# Designing a minibinder for a bacterial beta-lactamase hydrolase-like protein

The target is a bacterial beta-lactamase hydrolase-like protein with a phosphatase-like domain.

Target sequence: MSNTKKVSEDLSAAGQPTPEELKQAAQEGFKSVLNLRSPDEPGFLSDEQQQAQAAGLQYANIPLKPSEANQELTEAAIQEIENLPKPILIHCAAGARAGGIALISNAISEGLTYEEISQKAQELGFNLEQPHLKQFLLEKYIAKQAEKS

Starting minibinder: QSRRRRRKLTEEEERFFRELAEREIERHGLDLSSFIPMPLEKTNEFYVMYARTNEFFRFTADESISLEEQEREFREALRRLRREELRRRRQ

The predicted pose of the binder on its target:
Amino acid sequence: MSNTKKVSEDLSAAGQPTPEELKQAAQEGFKSVLNLRSPDEPGFLSDEQQQAQAAGLQYANIPLKPSEANQELTEAAIQEIENLPKPILIHCAAGARAGGIALISNAISEGLTYEEISQKAQELGFNLEQPHLKQFLLEKYIAKQAEKS
Amino acid sequence: QSRRRRRKLTEEEERFFRELAEREIERHGLDLSSFIPMPLEKTNEFYVMYARTNEFFRFTADESISLEEQEREFREALRRLRREELRRRRQ
């Protein structure tokens, strides 16, 4: 798939895949797809779960509306990534939400510094300056430091 | 340590801590862009994170903790970070 960006060994981020791109993802070795689009979002594909399952991919949907993004939904997406078989194709409409979630998950799981994950975001063309994503990541870093003390 | 009800910083308190942190960072020759300010929504705390190491430095409006003590601790941390930065540049 030409529009997929690999964030880590386990996580890739993309815009909306077509049914053929889902088949291609399965052939390339992806085990699951995580859809971040909301069912009431323009362009949401109501048959995507069926298409993913027909291609042999496990499917999950964690709706993250850009206008309603919050800490609870971000946490839910991160938890789902931990539970899904990997590699995971994470997607939204254009890829921006997927890239942000994948970067945050990668930073937490690999213990990356804010400088390191920000540099990766820039190299991949993703934006971590969205307030809810930045806040979520920083609070996880604070909590990790508090556990050590 | 903190025994007071947690409350959000006022805009004036947040600005004061932000300006204090920025002045001290610059005074110590460190790059402001490497420090990420973070006032917390539900506490009287203002955090500054050093992006290179994820170290956090806390300021609080808790009146039982003197501002002078908080400034001293921050300056000591910045002096250490500056020494570490100079060592990295010499490679």
């Amino acid at each position: 798939m030409s529009n997929t960006k690999k964030v880590s060994e386990d996580l890739s981020a993309a815009g909306q895949p077509t049914p053929e791109e889902l088949k291609q993802a399965a052939q390339e070795g992806f085990k699951s797809v995580l859809n971040l689009r909301s069912p009431d979002e323009p362009g949401f594909l109501s048959d995507e779960q069926q298409q993913a399952q027909a291609a042999g991919l496990q499917y999950a949907n964690i709706p993250l509306k850009p206008s309603e993004a919050n800490q609870e939904l971000t946490e839910a997406a991160i938890q789902e990534i931990e539970n899904l078989p990997k590699p995971i194709l994470i997607h939204c409409a254009a890829g921006a939400r997927a890239g942000g979630i994948a970067l945050i998950s990668n930073a937490i799981s690999e213990g990356l510094t804010y400088e390191e994950i920000s540099q990766k975001a820039q190299e991949l063309g993703f934006n971590l300056e969205q307030p809810h994503l930045k806040q979520f990541l920083l609070e996880k870093y604070i909590a990790k430091q508090a556990e050590k003390s | 340590q903190s025994r007071r009800r947690r409350r959000k910083l006022t805009e004036e308190e947040e600005r004061f801590f932000r300006e204090l942190a920025e002045r001290e960072i610059e005074r110590h020759g460190l790059d402001l862009s490497s420090f990420i300010p973070m006032p917390l929504e539900k506490t009287n705390e203002f955090y500054v994170m050093y992006a290179r190491t994820n170290e956090f430095f806390r300021f609080t409006a808790d009146e039982s903790i003197s501002l002078e003590e908080q400034e001293r601790e921050f300056r000591e941390a910045l002096r250490r970070l500056r020494r570490e930065e100079l060592r990295r540049r010499r490679q």

Every structure and binding outcome here is computed, not measured.

1. The first candidate makes three swaps in the starting binder, our initial incumbent: I36->W, M49->S and A51->I. Strand residues I36 and M49 rest against target Y114, with M49 also reaching L138 and Y141. Loop residue A51 nestles against target Y114 and E115, hydrogen bonding backbone to backbone. The combination is predicted to diminish binding, and no reliable pose emerges. Crowding at 36 or 51, or lost hydrophobic contact at 49, could be responsible.

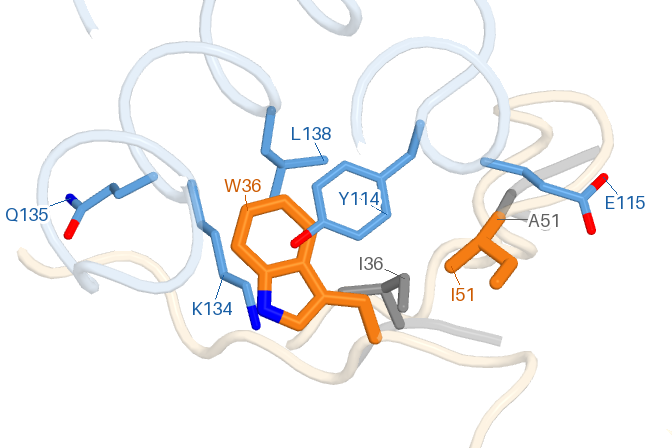
A51->I and I36->W near target Y114, E115 and L138, with old side chains gray, new ones orange and target residues blue. Dashes in these pictures mark polar contacts in a single prediction; some don't hold up in repeat predictions, and the text doesn't count them.

2. M38->E replaces a first-strand methionine lying against target L138, E139 and I142. This candidate is more likely to bind, by the model, and becomes the incumbent. E38 keeps the L138 contact and forms a salt bridge with target K134, while binder L40 picks up E139. Glutamate probably suits the spot because its carbon stem can pack while its charged tip reaches the lysine.

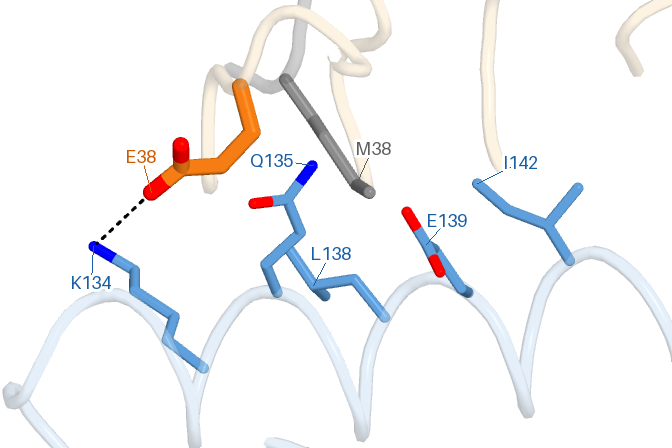
M38->E with target K134, L138, E139 and I142.

3. E38->N puts a shorter, neutral side chain in place of the glutamate that meets target K134 and L138. Predicted binding falls sharply, with no dependable pose. Asparagine likely offers neither glutamate's charge pairing nor methionine's hydrophobic reach.

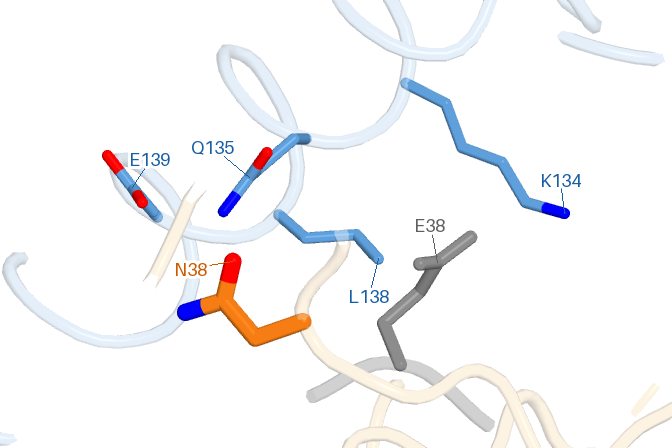
E38->N on the earlier design's pose, near target K134 and L138.

4. L40->K changes the first-strand leucine that leans on target E139. By the model, the candidate is far less likely to bind, and its placement is uncertain. A lysine beside a glutamate looks attractive, but leucine's nonpolar packing may matter more here.

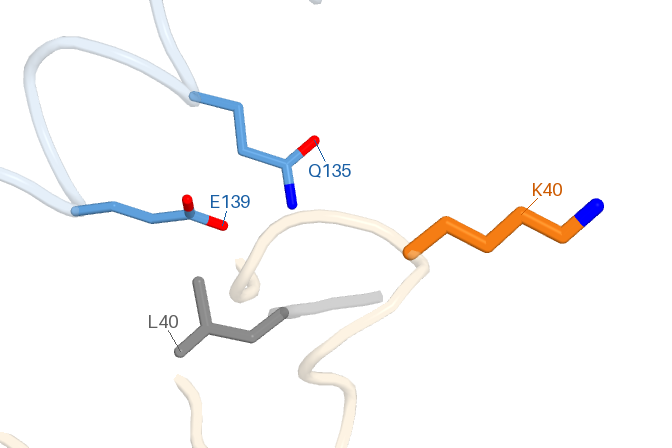
L40->K on the earlier design's pose, beside target Q135 and E139.

5. P39->A, A51->E and N54->S come together. P39 only grazes target Q135, and A51 sits against Y114 and E115. N54, in the third strand, hydrogen bonds to the backbone of target L112 and Y114, touches T113 and Y141, and has a backbone hydrogen bond with Q145. The trio is predicted to diminish binding greatly, leaving no trustworthy pose. E51 might repel target E115, though the blame cannot be assigned to one swap.

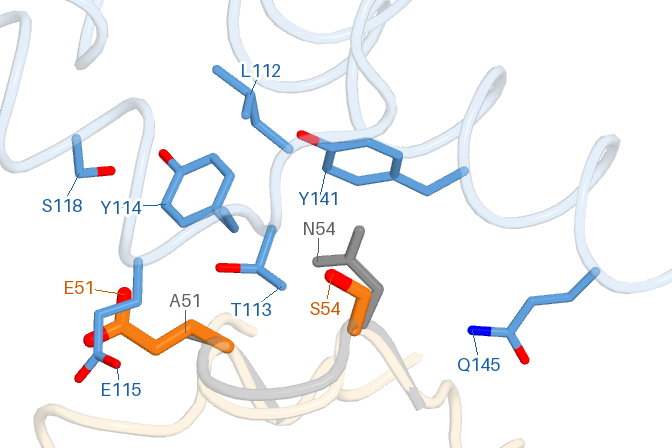
N54->S and A51->E on the earlier design's pose, near target T113, Y114, E115 and Y141.

6. S34->D adds a negative charge at a loop position with no stable target contact. The model finds binding much less likely and cannot settle on a pose. The known contacts do not explain this.

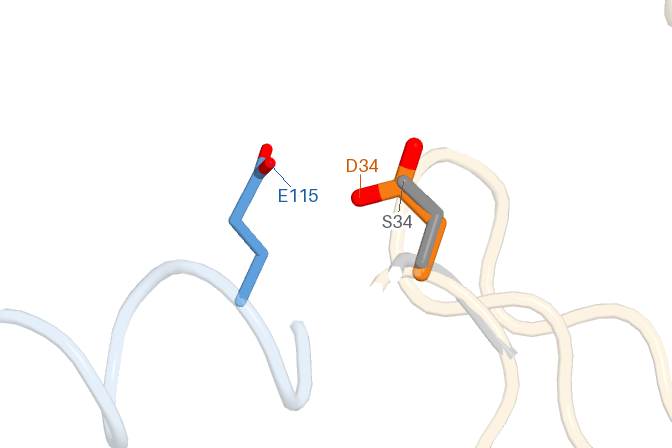
S34->D on the earlier design's pose, with target E115.

7. N54->S now appears alone, shortening the residue that links target L112, T113, Y114, Y141 and Q145. It is predicted to diminish binding substantially. Serine keeps the Y114 hydrogen bond and Y141 contact but lets go of the rest. Binder R52 and F56 gain contacts, while I36, L40 and A51 lose some. Asparagine's longer amide seems better able to span this stretch of target backbone.

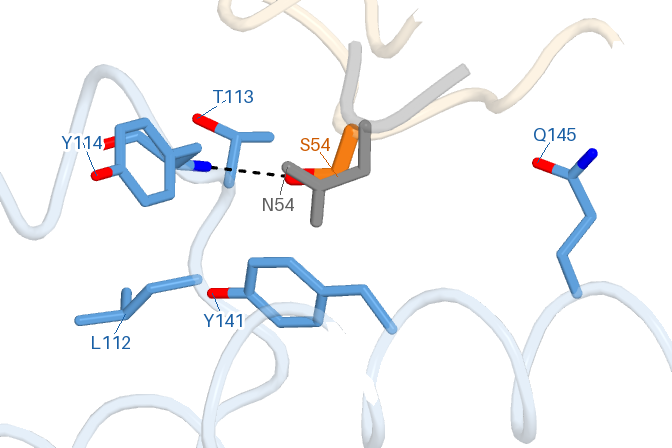
N54->S with target L112, T113, Y114, Y141 and Q145.

8. A51->P alters the loop residue whose backbone pairs with target Y114 and E115. Binding becomes far less likely, by the model, and no convincing pose is found. Proline has no backbone NH to donate and, like the isoleucine and glutamate tried here, is bulkier than alanine. This close approach probably needs a small residue with a free NH.

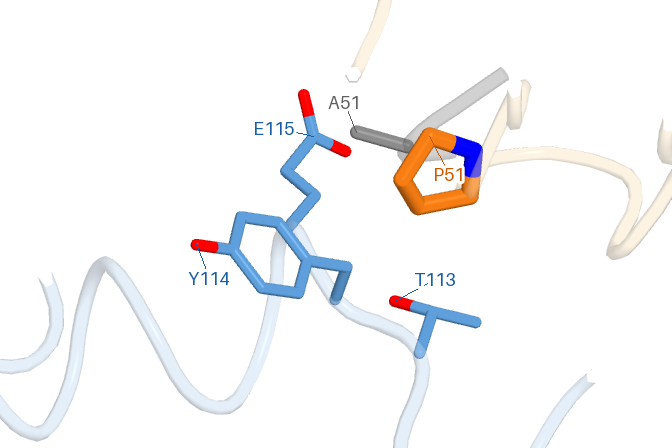
A51->P on the earlier design's pose, against target T113, Y114 and E115.

9. This candidate combines K8->P, P39->A and A51->P. Loop residue K8 has no lasting target contact, P39 brushes target Q135, and A51 adjoins Y114 and E115. The set is predicted to diminish binding severely, with no reliable pose. A51->P did that alone, so little can be learned about the other swaps.

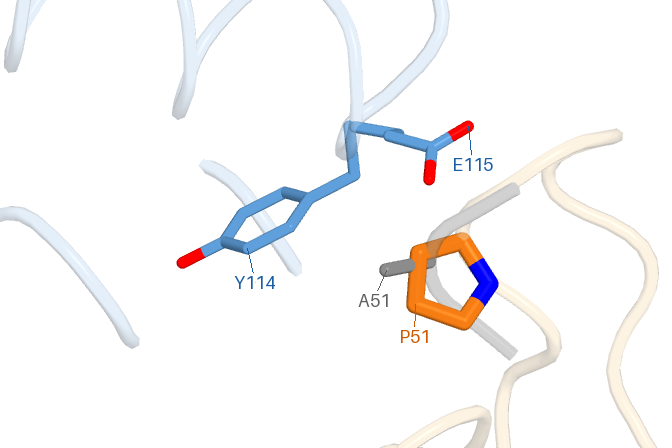
A51->P beside target Y114 and E115.

10. E45->D shortens a second-strand side chain that makes no steady contact with the target. The candidate is much less likely to bind, by the model, and its pose is unresolved. Aspartate is generally a poorer strand former, which may matter, but the contacts offer no explanation.

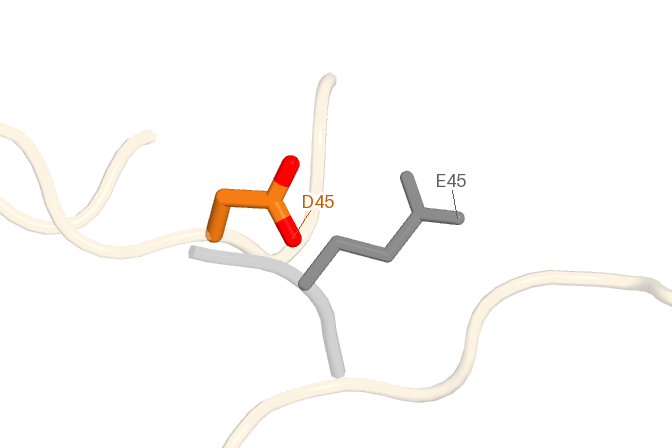
E45->D, with no target residue close enough to draw.

11. T53->G removes a loop side chain that only skims target T113. The predicted loss of binding is large, and the binder finds no clear placement. Glycine may loosen the turn that positions binder A51 and N54.

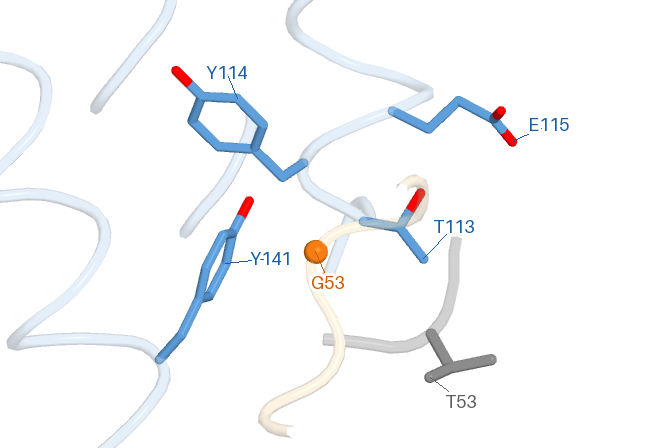
T53->G on the earlier design's pose, near target T113, Y114 and E115.

12. L40->T puts a small polar residue where leucine meets target E139. This swap is predicted to diminish binding steeply, without a credible pose. Together with the lysine result, it suggests that position 40 needs a sizeable hydrophobic side chain.

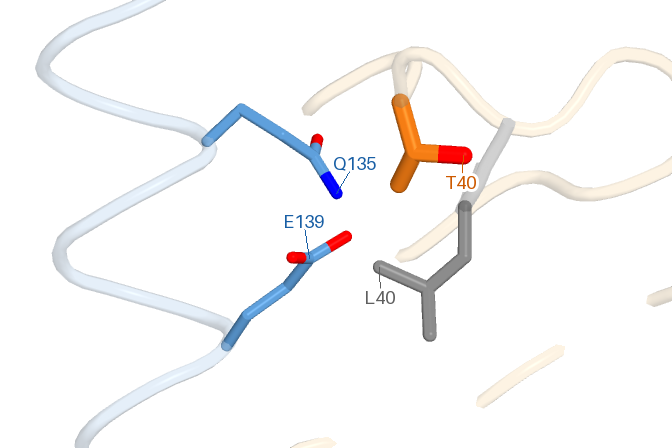
L40->T beside target Q135 and E139.

13. I36->V trims a carbon from the strand residue touching target Y114 and L138. The swap is predicted to boost binding, giving a new incumbent. V36 keeps Y114, and although it, E38 and M49 lose touch with target L138, binder L40 gains that contact. Binder E41 adds a backbone hydrogen bond to target Q135. The smaller side chain may let the strand settle better, consistent with the poor showing of the tryptophan-containing candidate.

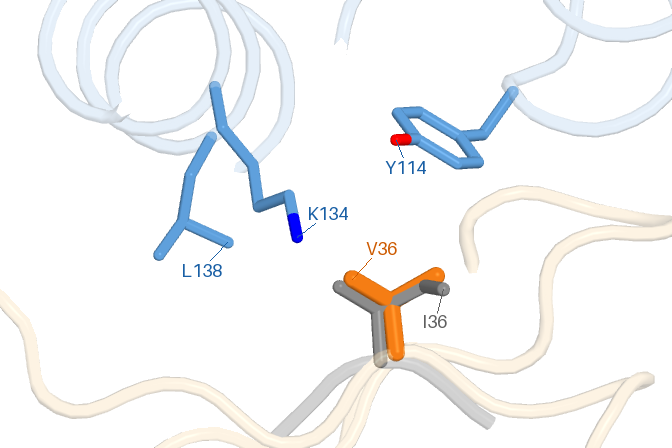
I36->V with target Y114, K134 and L138.

14. A51->P returns on the V36 incumbent, where alanine still pairs with target Y114 and E115. By the model, binding is again far less likely, with no dependable pose. The change at 36 apparently does nothing to accommodate proline.

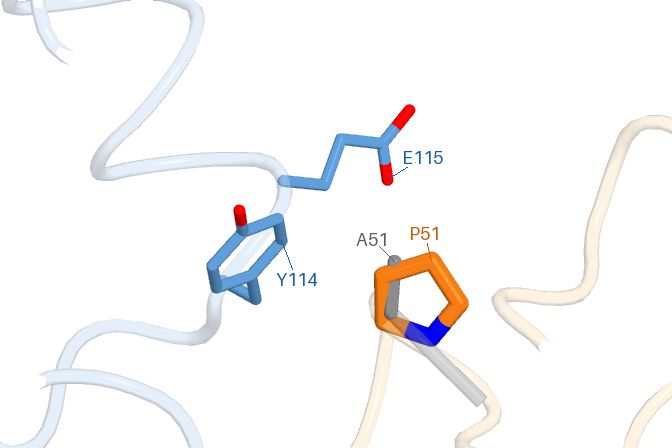
A51->P with target Y114 and E115.

15. E26->R, Y50->D and I65->V fall in the first helix, second strand and a loop, and none of the old residues steadily touches the target. Together they are predicted to diminish binding heavily. The new residues make no steady contact either, but the pose shifts: binder L40 leaves target L138, and R52 loses its salt bridge to target E115. An indirect effect through the binder's fold is plausible, though no swap is isolated.

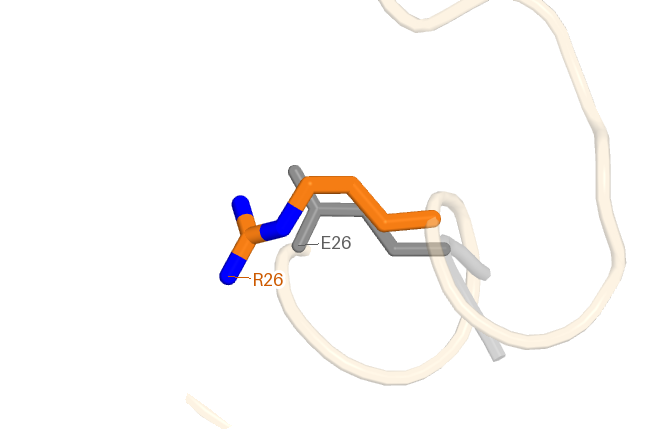
E26->R with the old binder laid onto the new pose and no target residue close enough to draw.

16. P39->Y, Y47->I and E55->S change one residue in each strand. P39 has a backbone hydrogen bond to target Q135, Y47 covers L138 and I142, and E55 grazes Q145. The candidate is more likely to bind, by the model, and takes over as incumbent. Y39 and S55 preserve the old contacts, while I47 keeps only I142. Binder E38 now packs against target Q135 and L138, L40 gains Q135, and M49 loses Y114. Tyrosine and isoleucine both favor strands and may improve the sheet's fit, but the credit belongs to the set.

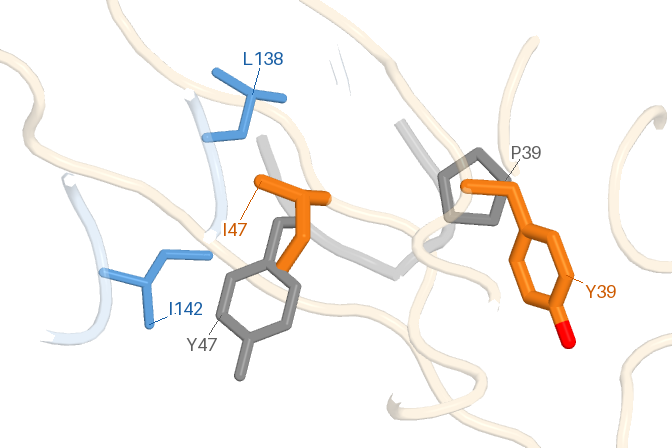
Y47->I and P39->Y, with target L138 and I142.

That last incumbent is the overall best. It carries I36->V, M38->E, P39->Y, Y47->I and E55->S, has a confidently modelled interface, and is far more likely to bind than the start, by the model.

Final minibinder: QSRRRRRKLTEEEERFFRELAEREIERHGLDLSSFVPEYLEKTNEFIVMYARTNSFFRFTADESISLEEQEREFREALRRLRREELRRRRQ

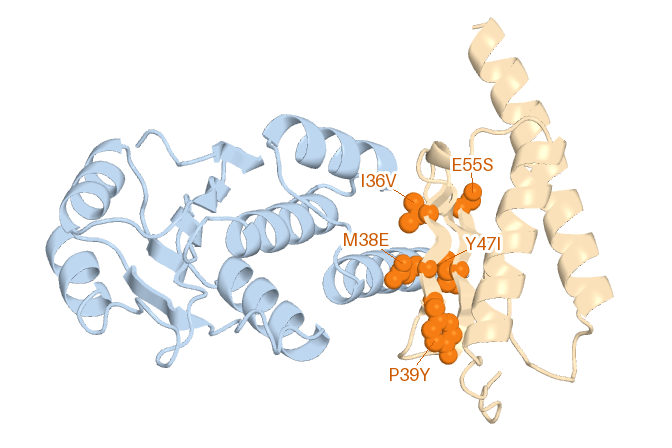
The final complex, with the target pale blue, the binder pale orange and changed side chains as orange spheres.

For this target, the predictions favor a sheet that lays nonpolar side chains over Y114, L138, Y141 and I142. On the binder, that means a compact valine at 36, leucine at 40, and hydrophobic I47, M49 and F56. They favor glutamate at 38 to pair with target K134, while in the final model binder K42 and R52 form salt bridges with target E139 and E115. Backbone hydrogen bonds complete the fit: binder 39 and 41 meet target Q135, a small alanine at 51 meets Y114 and E115, and asparagine at 54 bridges Y114 and Q145.

The predictions disfavor asparagine at 38, lysine or threonine at 40, proline and probably other larger residues at 51, glycine at 53 and serine at 54. They also counsel caution at positions with no steady target contact, since aspartate at either 34 or 45 is enough to lose the modelled pose.